Nanobody variants against a DUF4180 domain-containing protein

The target is a DUF4180 domain-containing protein from Chloroflexota.

Target sequence: MNYTLISTGNRSFLACSPDGPDSRVQSERDALDLVAACGENGTENLLLPAGCLNEDFFRLSTGLAGAILLKFSNYHIRCALVLSSEQAHRGRFAELVLEANRRNRELHFFTRSAEAERWLIDEGG

Starting nanobody, numbered sequentially along the chain: QLQLVESGGGLVQAGGSMRLSCAASRNTDNALNGWHRQAPGKQRELVAKITLFGTTYADSVKGRFTISRDNTKNTVYLQMNSLKVEDTAVYYCAAFIYSTRGEYWGQGTQVTVSS

Backbone model:
């Protein structure tokens, strides 16, 4: 997993990118690695593209999405996830996307990178 | 290896104030320090955190609770003002050590807010 700190004015976020097919987030430990990377880079804002997520994230029955997102919530990581249109509308996972986007102030799903980046550098409120 | 010990909890009337303390057995300068709470039958939630970059609060306590840290005493405080019955919970201090990814928890202190 490669991390790039992006700064714009007085705001910043950590942008993640995969550095190989086996570098995807697939556990609570991997979520803690992201929390630590944010803290070490002096930001609470995280850009997480779908290419950085194991496919089990998109299957609610695995519990993986819940486990990862709870760790982000427990440490107040403000996370923008960038999904394909198909992933954002996939079955029961689409319900998670809609509920998060309606109610959550620290988690938002997007299908376009530029929108995610704008959301991360806004004051959020 | 790192031990956290909470103190300062107890019974308080609604509208009152209370200060919790969390003493760490060693320095936690490069860490996230937080206070969490768990009410009966509910999930544990983060109510306040402090890092080198500032403080963050849950919406439910913003404006009423203040987290602070005294690095000379390795102690983190939670000042709780304008307490409500809904603030009744076991309060846990926590530290997340970035270099080791270590999550550390205190044993908890009961805060009970009576009407």
């Amino acid at each position: 997993m490669n991390y790039t700190l992006i700064s714009t004015g007085n705001r910043s976020f950590l942008a993640c990118s995969p550095d190989g097919p086996d570098s995807r987030v697939q556990s609570e430990r991997d979520a803690l690695d992201l929390v630590a990377a944010c803290g070490e880079n002096g930001t609470e804002n995280l850009l997480l593209p779908a290419g950085c997520l194991n496919e089990d994230f998109f299957r609610l029955s695995t519990g993986l999405a819940g486990a990862i997102l709870l760790k982000f919530s427990n440490y107040h990581i403000r996370c923008a996830l960038v999904l394909s249109s198909e992933q954002a509308h996939r079955g029961r996972f689409a319900e998670l996307v809609l509920e998060a986007n309606r109610r959550n102030r620290e988690l938002h799903f997007f299908t376009r990178s530029a929108e995610a980046e704008r959301w991360l550098i806004d004051e959020g409120g | 290896q790192l031990q956290l010990v909470e103190s300062g909890g107890g019974l308080v009337q609604a509208g009152g104030s209370m200060r919790l303390s969390c003493a760490a057995s060693r320095n936690t300068d490069n860490a996230l320090n937080g206070w969490h709470r768990q009410a009966p039958g509910k999930q544990r939630e983060l109510v306040a955190k402090i890092t080198l970059f500032g403080t963050t609060y849950a919406d439910s306590v913003k404006g009423r609770f203040t987290i602070s840290r005294d690095n000379t005493k390795n102690t983190v405080y939670l000042q709780m003002n304008s307490l409500k019955v809904e603030d009744t919970a076991v309060y846990y201090c926590a530290a997340f050590i970035y270099s080791t990814r270590g999550e550390y928890w205190g044993q908890g202190t009961q805060v009970t807010v009576s009407s």

All structures and binding effects described here come from computation, not from experiment.

Problem: Classify the R101N variant of the starting nanobody, the first parent, by its predicted effect: affinity-enhancing, affinity-reducing, or neutral.

Solution: Strongly affinity-reducing, by prediction. In CDR3, R101 lies against target R29, D33 and A36 and forms salt bridges with D33 and E40. Asparagine is short and uncharged, so it probably cannot serve this acidic patch, and no reliable complex emerges.

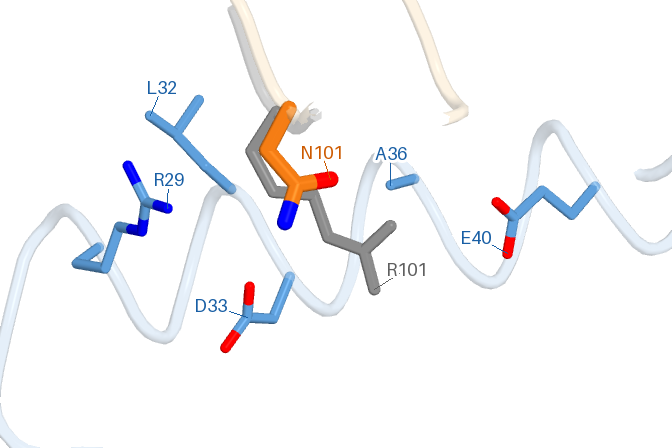
R101N is laid onto the parent's pose, with the old side chain gray, the new one orange, and target R29, L32, D33, A36 and E40 blue. Here and below, any dashes link polar atoms that lie close in one sampled model; the text counts only contacts that most of the models share.

Problem: Is A58Y likely to be harmful to binding?

Solution: No, it is predicted to be beneficial. Neither alanine nor tyrosine keeps a steady contact with the target from this CDR2 position, so the contacts do not explain the gain. The A58Y variant becomes the parent.

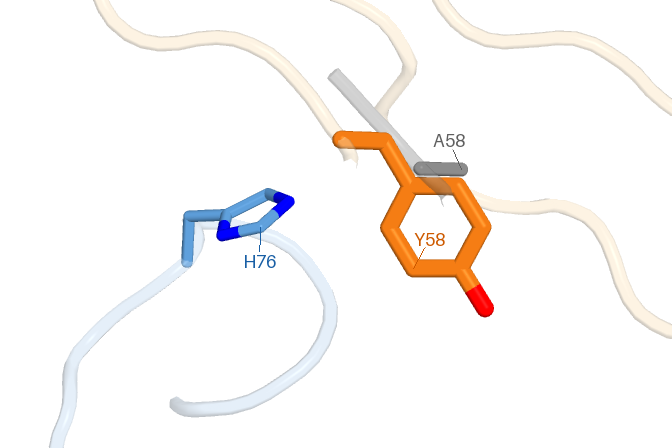
A58Y is shown with target H76.

Problem: Is the T100W variant predicted to be a stronger binder than the parent?

Solution: No, it is expected to be far weaker. T100 in CDR3 only grazes target R29, and with tryptophan the nanobody cannot be placed with confidence. The large indole ring may not fit at this edge of the interface, or it may distort the loop.

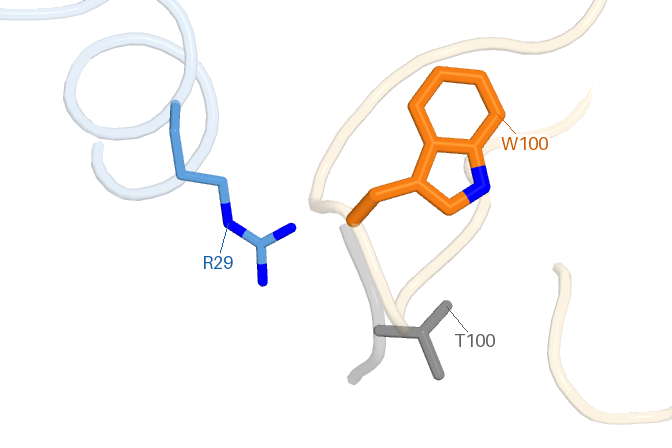
T100W is overlaid on the parent's pose beside target R29.

Problem: Classify the computed effect of R101F as affinity-enhancing, affinity-reducing, or neutral.

Solution: Affinity-reducing, by a wide computed margin. In the current parent, R101 rests on target R29, L32, D33 and A36 and pairs its charge with D33. The phenylalanine variant has no convincing binding mode, which suggests that hydrophobic bulk cannot replace the salt bridge.

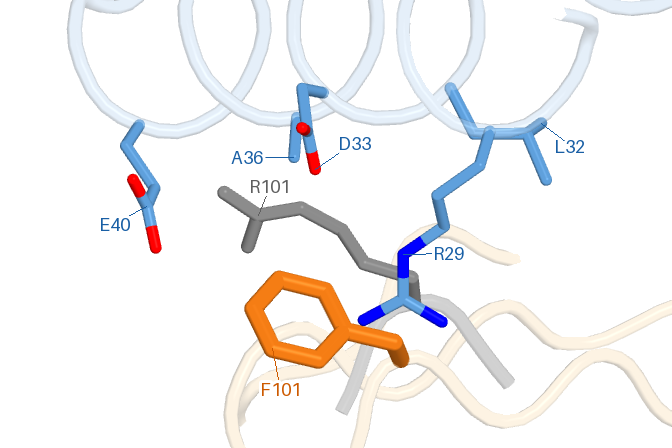
R101F is set on the parent's pose among target R29, L32, D33, A36 and E40.

Problem: Is F53L likely to harm binding?

Solution: Yes, the predicted harm is large. F53 in CDR2 sits against target G42, a loop glycine whose lack of a side chain leaves the backbone accessible. With leucine, the modelled complex becomes uncertain. A shorter, branched side chain may be unable to lie along that backbone.

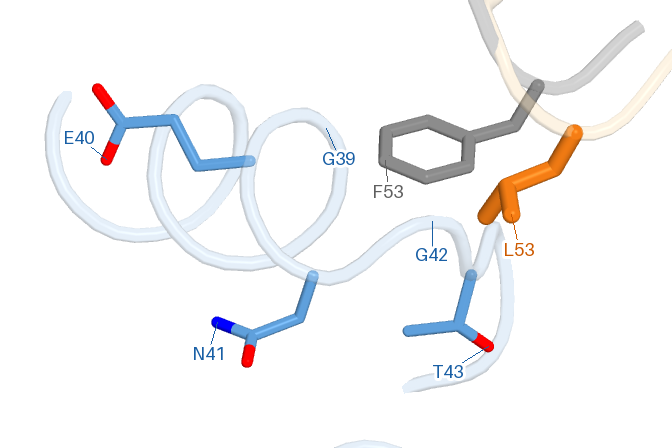
F53L is laid onto the parent's pose near target G39, E40, N41, G42 and T43.

Problem: Is the R101K variant expected to bind more strongly than the parent?

Solution: No, its predicted binding is much weaker. Lysine keeps the positive charge, yet the variant finds no dependable position on the target. Charge alone seems insufficient: arginine's longer reach and flat guanidinium group may be what let it pair with target D33 while covering R29, L32 and A36.

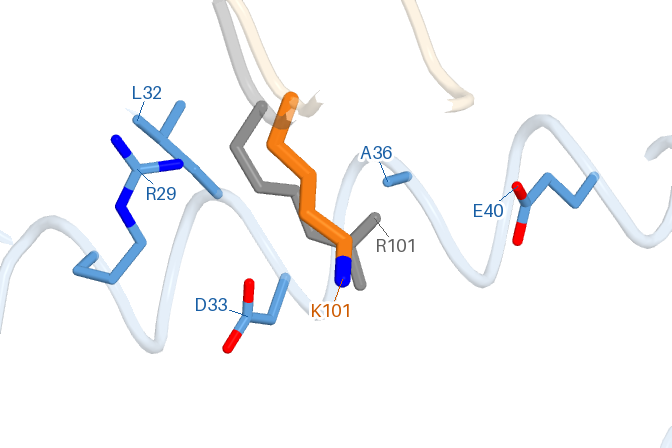
R101K appears with target R29, L32, D33, A36 and E40.

Problem: Is the T56R variant predicted to be affinity-enhancing, affinity-reducing, or neutral?

Solution: Sharply affinity-reducing in the prediction. The parent's T56, in CDR2, forms a hydrogen bond with target E44. Arginine might seem a natural partner for that glutamate, but it yields no trustworthy complex, perhaps because it is too long for the space a threonine fills.

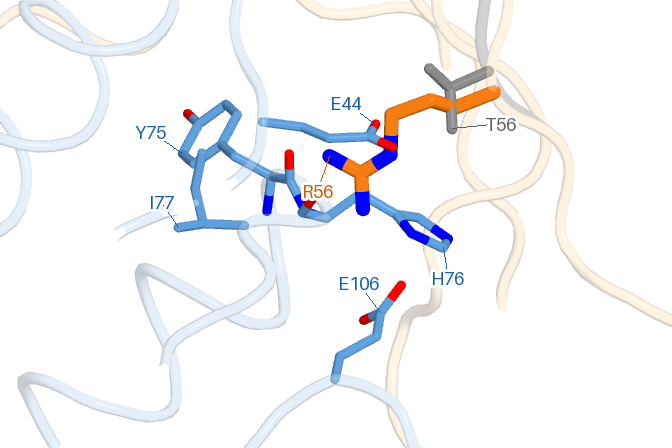
T56R is overlaid on the parent's pose with target E44, Y75, H76, I77 and E106.

Problem: Is E103F likely to be harmful to binding?

Solution: Yes, it is predicted to be harmful. E103 in CDR3 makes a salt bridge with target K71 and a hydrogen bond to Y75, and it touches target L32 and Y75. Phenylalanine holds no lasting contact, and the nanobody binds in a different pose. The two polar links probably help to set its orientation.

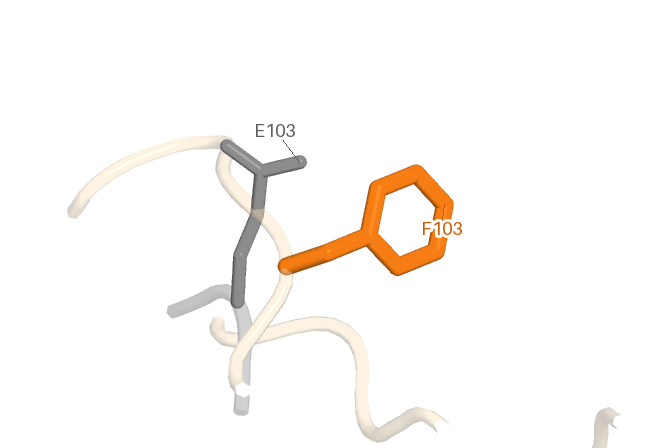
E103F is shown with the parent laid onto the variant's pose and no target residue near enough to draw.

Problem: Is the F96L variant modelled as a stronger binder than the parent?

Solution: No, it is modelled as far weaker. F96 in CDR3 covers a hydrophobic patch formed by the target's helical residues L32, V35, A36 and Y75. Leucine leaves the binding mode unresolved. Although also hydrophobic, it probably lacks the breadth to span this patch.

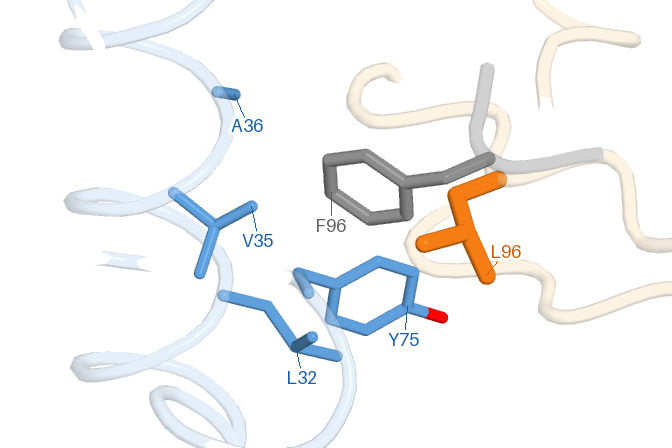
F96L is set on the parent's pose against target L32, V35, A36 and Y75.

Problem: Classify the expected effect of Y98N as affinity-enhancing, affinity-reducing, or neutral.

Solution: Affinity-reducing, with a large expected loss. Y98 in CDR3 lies across target A36, G39 and E40, where the small alanine and glycine leave room for a ring to approach the helix. Asparagine gives no reliable complex, presumably because it covers much less of that surface.

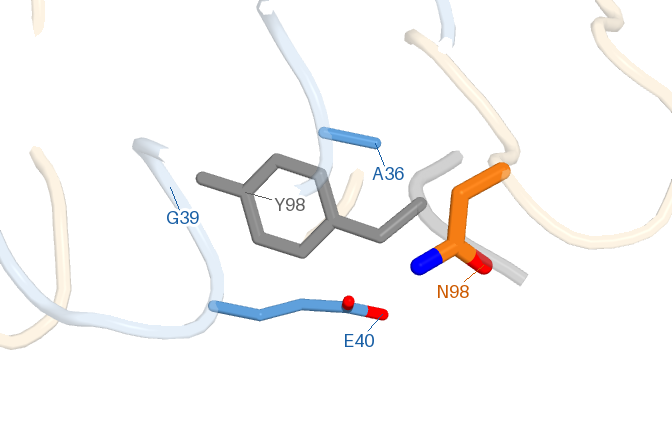
Y98N is laid onto the parent's pose beside target A36, G39 and E40.

Problem: Is Y58R likely to hurt binding?

Solution: No, it is predicted to be neutral. Neither tyrosine nor arginine engages the target consistently from this CDR2 site, which appears to tolerate large side chains of quite different chemistry. The parent keeps Y58.

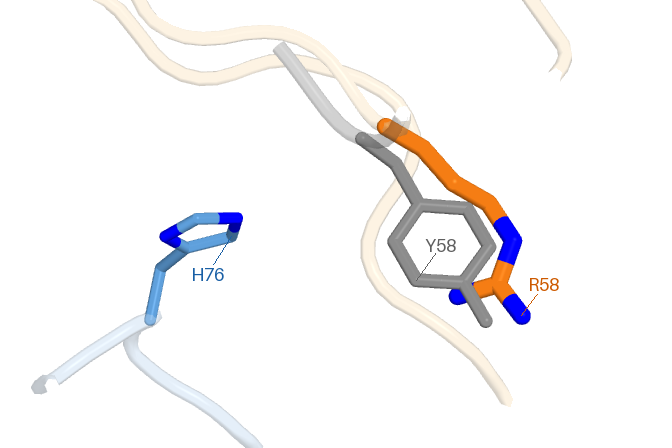
Y58R is shown with target H76.

Problem: Is the F96M variant predicted to bind more tightly than the parent?

Solution: No, the prediction is for much weaker binding. Where phenylalanine rests on target L32, V35, A36 and Y75, methionine produces no credible bound arrangement. Its flexible chain seems a poor substitute for a rigid, flat ring.

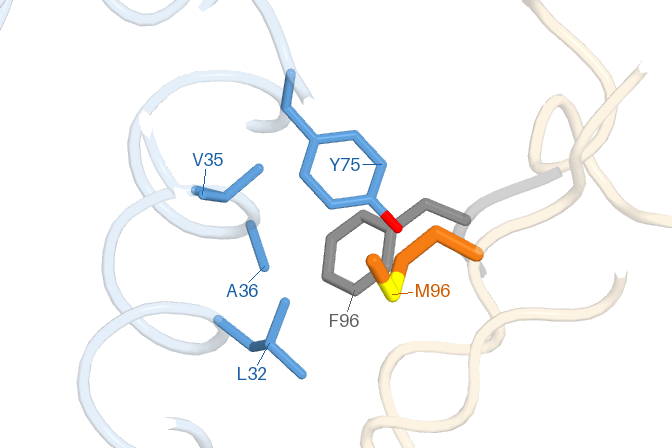
F96M is overlaid on the parent's pose with target L32, V35, A36 and Y75.

Problem: Classify the F96V variant by prediction: affinity-enhancing, affinity-reducing, or neutral.

Solution: Heavily affinity-reducing, as computed. Valine probably falls short of the patch around target V35 and Y75, and the nanobody's placement is again uncertain. Together with leucine and methionine, it suggests that position 96 needs aromatic size and shape as well as hydrophobicity.

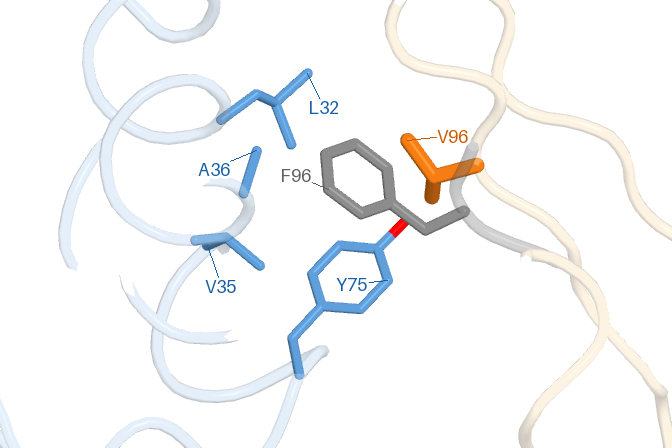
F96V is set on the parent's pose near target L32, V35, A36 and Y75.

Problem: Is the nanobody mutation L32I likely to be harmful to binding?

Solution: Yes, predicted binding weakens. Both leucine and isoleucine touch target Y75 from CDR1. Elsewhere, the backbone of nanobody T100 gains a hydrogen bond to target R29 and nanobody R101 gains a salt bridge with target E40, while nanobody T56 loses its hydrogen bond to target E44. These changes do not clearly explain the loss, though isoleucine's branch near the backbone may shift the neighboring loops.

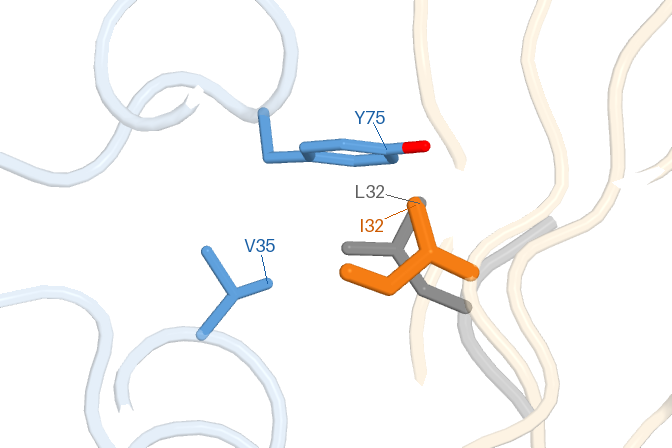
Nanobody L32I appears with target V35 and Y75.

Problem: Is the F53K variant expected to be a stronger binder than the parent?

Solution: Yes, it is predicted to be stronger. Lysine keeps phenylalanine's contact with target G42, perhaps because its long, unbranched chain reaches where leucine's does not, and its charge may suit the nearby target E40. Nanobody Y58 now hydrogen-bonds to target E44 and leans on target H76, and nanobody L46 gains a backbone hydrogen bond to that histidine.

Three nanobody links are lost in exchange: the hydrogen bonds from K49 to the backbone of target Y75 and from T56 to target E44, and a salt bridge from D59 to target R105. The benefit may therefore reflect a wider resettling of the interface. F53K joins A58Y in the parent.

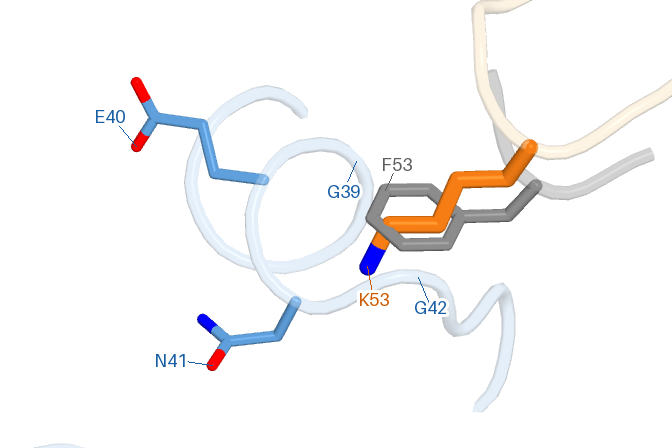
F53K is shown beside target G39, E40, N41 and G42.

Problem: Classify the modelled effect of G102E as affinity-enhancing, affinity-reducing, or neutral.

Solution: Neutral in the model. Although this CDR3 position lies between the nanobody's salt-bridging R101 and E103, neither glycine nor glutamate makes a persistent target contact. The added side chain probably faces solvent. The parent retains G102.

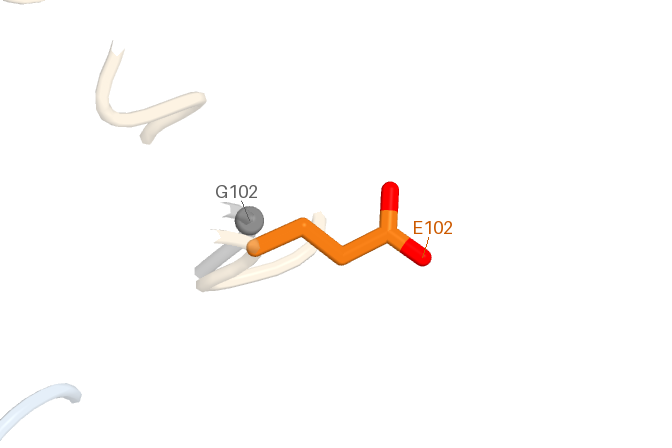
G102E is shown with no target residue close enough to draw.

Problem: Is Y98N likely to harm binding now that the parent carries K53?

Solution: Yes, the predicted harm is again large. Y98 still covers target A36, G39 and E40 in this parent, and asparagine again leaves no well-defined complex. The gain from CDR2 apparently cannot make up for losing this CDR3 ring.

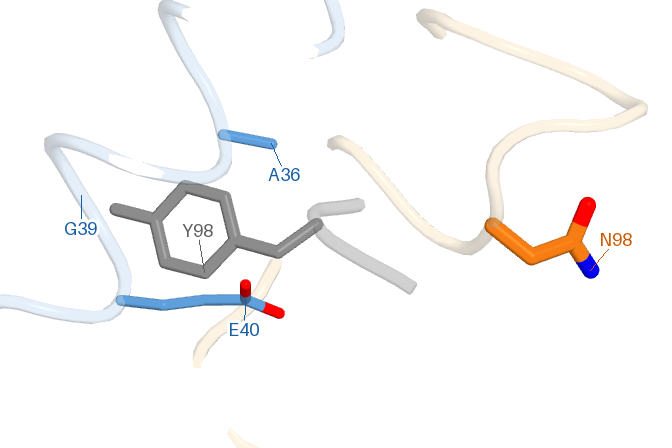
Y98N is laid onto the K53 parent's pose with target A36, G39 and E40.

Problem: Is the T51N variant predicted to be a stronger binder than the parent?

Solution: Yes, it is computed to be far stronger. T51 in CDR2 has no stable target contact, whereas asparagine forms a hydrogen bond to the backbone of target G39. Nanobody K49 also comes to rest against target E44. Backbone groups near the end of a helix often have hydrogen-bonding capacity to spare, and the amide seems to reach one that threonine cannot. This variant becomes the parent.

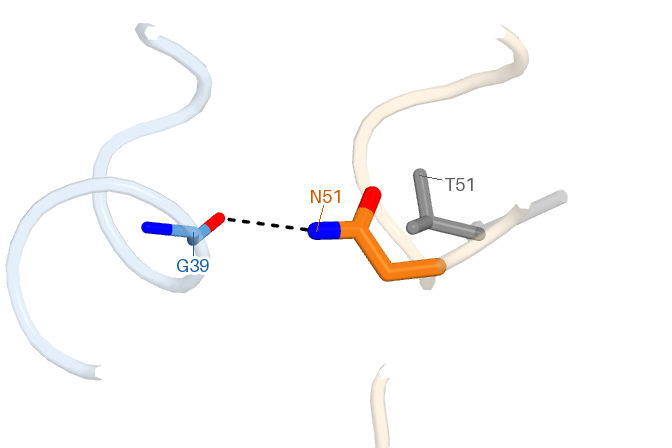
T51N appears with target G39.

Problem: Classify the predicted effect of N51Y as affinity-enhancing, affinity-reducing, or neutral.

Solution: Affinity-reducing, with a steep predicted drop. Tyrosine removes the amide that bonds to the backbone of target G39, and the variant cannot be positioned reliably. The ring is probably too large for this site, so N51 stays.

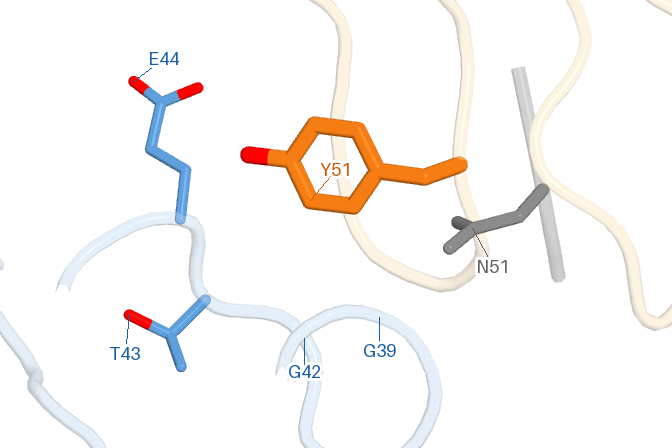
N51Y is overlaid on the parent's pose near target G39, G42, T43 and E44.

The best design overall carries T51N, F53K and A58Y. It is predicted to bind far better than the starting nanobody, and its interface is modelled with confidence.

Final sequence: QLQLVESGGGLVQAGGSMRLSCAASRNTDNALNGWHRQAPGKQRELVAKINLKGTTYYDSVKGRFTISRDNTKNTVYLQMNSLKVEDTAVYYCAAFIYSTRGEYWGQGTQVTVSS

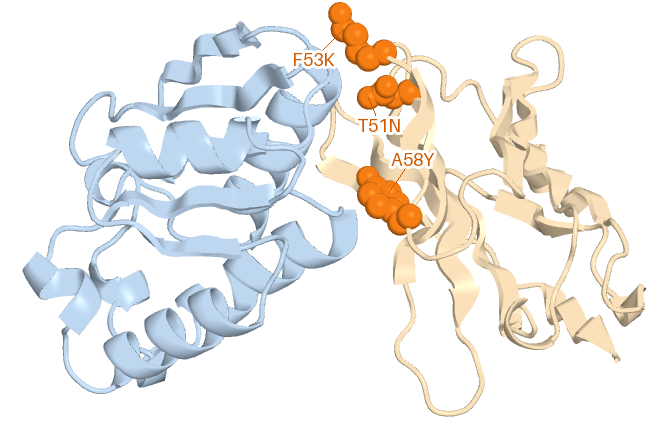
The whole final complex is shown with the target pale blue, the nanobody pale orange, and the side chains from T51N, F53K and A58Y as orange spheres.

Against this target, the predictions favor a CDR3 that combines aromatic rings with precisely placed charges on the helices. Nanobody F96 covers target L32, V35, A36 and Y75, and nanobody Y98 covers target A36, G39 and E40. Beside them, position 101 calls for arginine to pair with target D33, and position 103 for glutamate to engage target K71 and Y75. Nanobody L32 in CDR1 and L46 in the framework add packing around target Y75, with L46 also meeting target H76.

In CDR2, the predictions favor polar side chains of suitable length for the target's helix end and adjoining loop: asparagine at 51 for the backbone of target G39, and lysine at 53 along target E40, N41 and G42. Nanobody K49, which is never varied, forms a salt bridge with target E44. Tyrosine at 58 meets target E44 and H76, although arginine does about as well in an earlier parent.

The changes to avoid, by these predictions, are giving up the ring at 96 or 98, removing the charge at 103, and replacing R101, even with lysine. The same goes for added bulk at 51, 56 or 100, leucine at 53, and isoleucine at nanobody position 32. Side-chain length and shape appear to matter on this surface even when charge or hydrophobicity is preserved.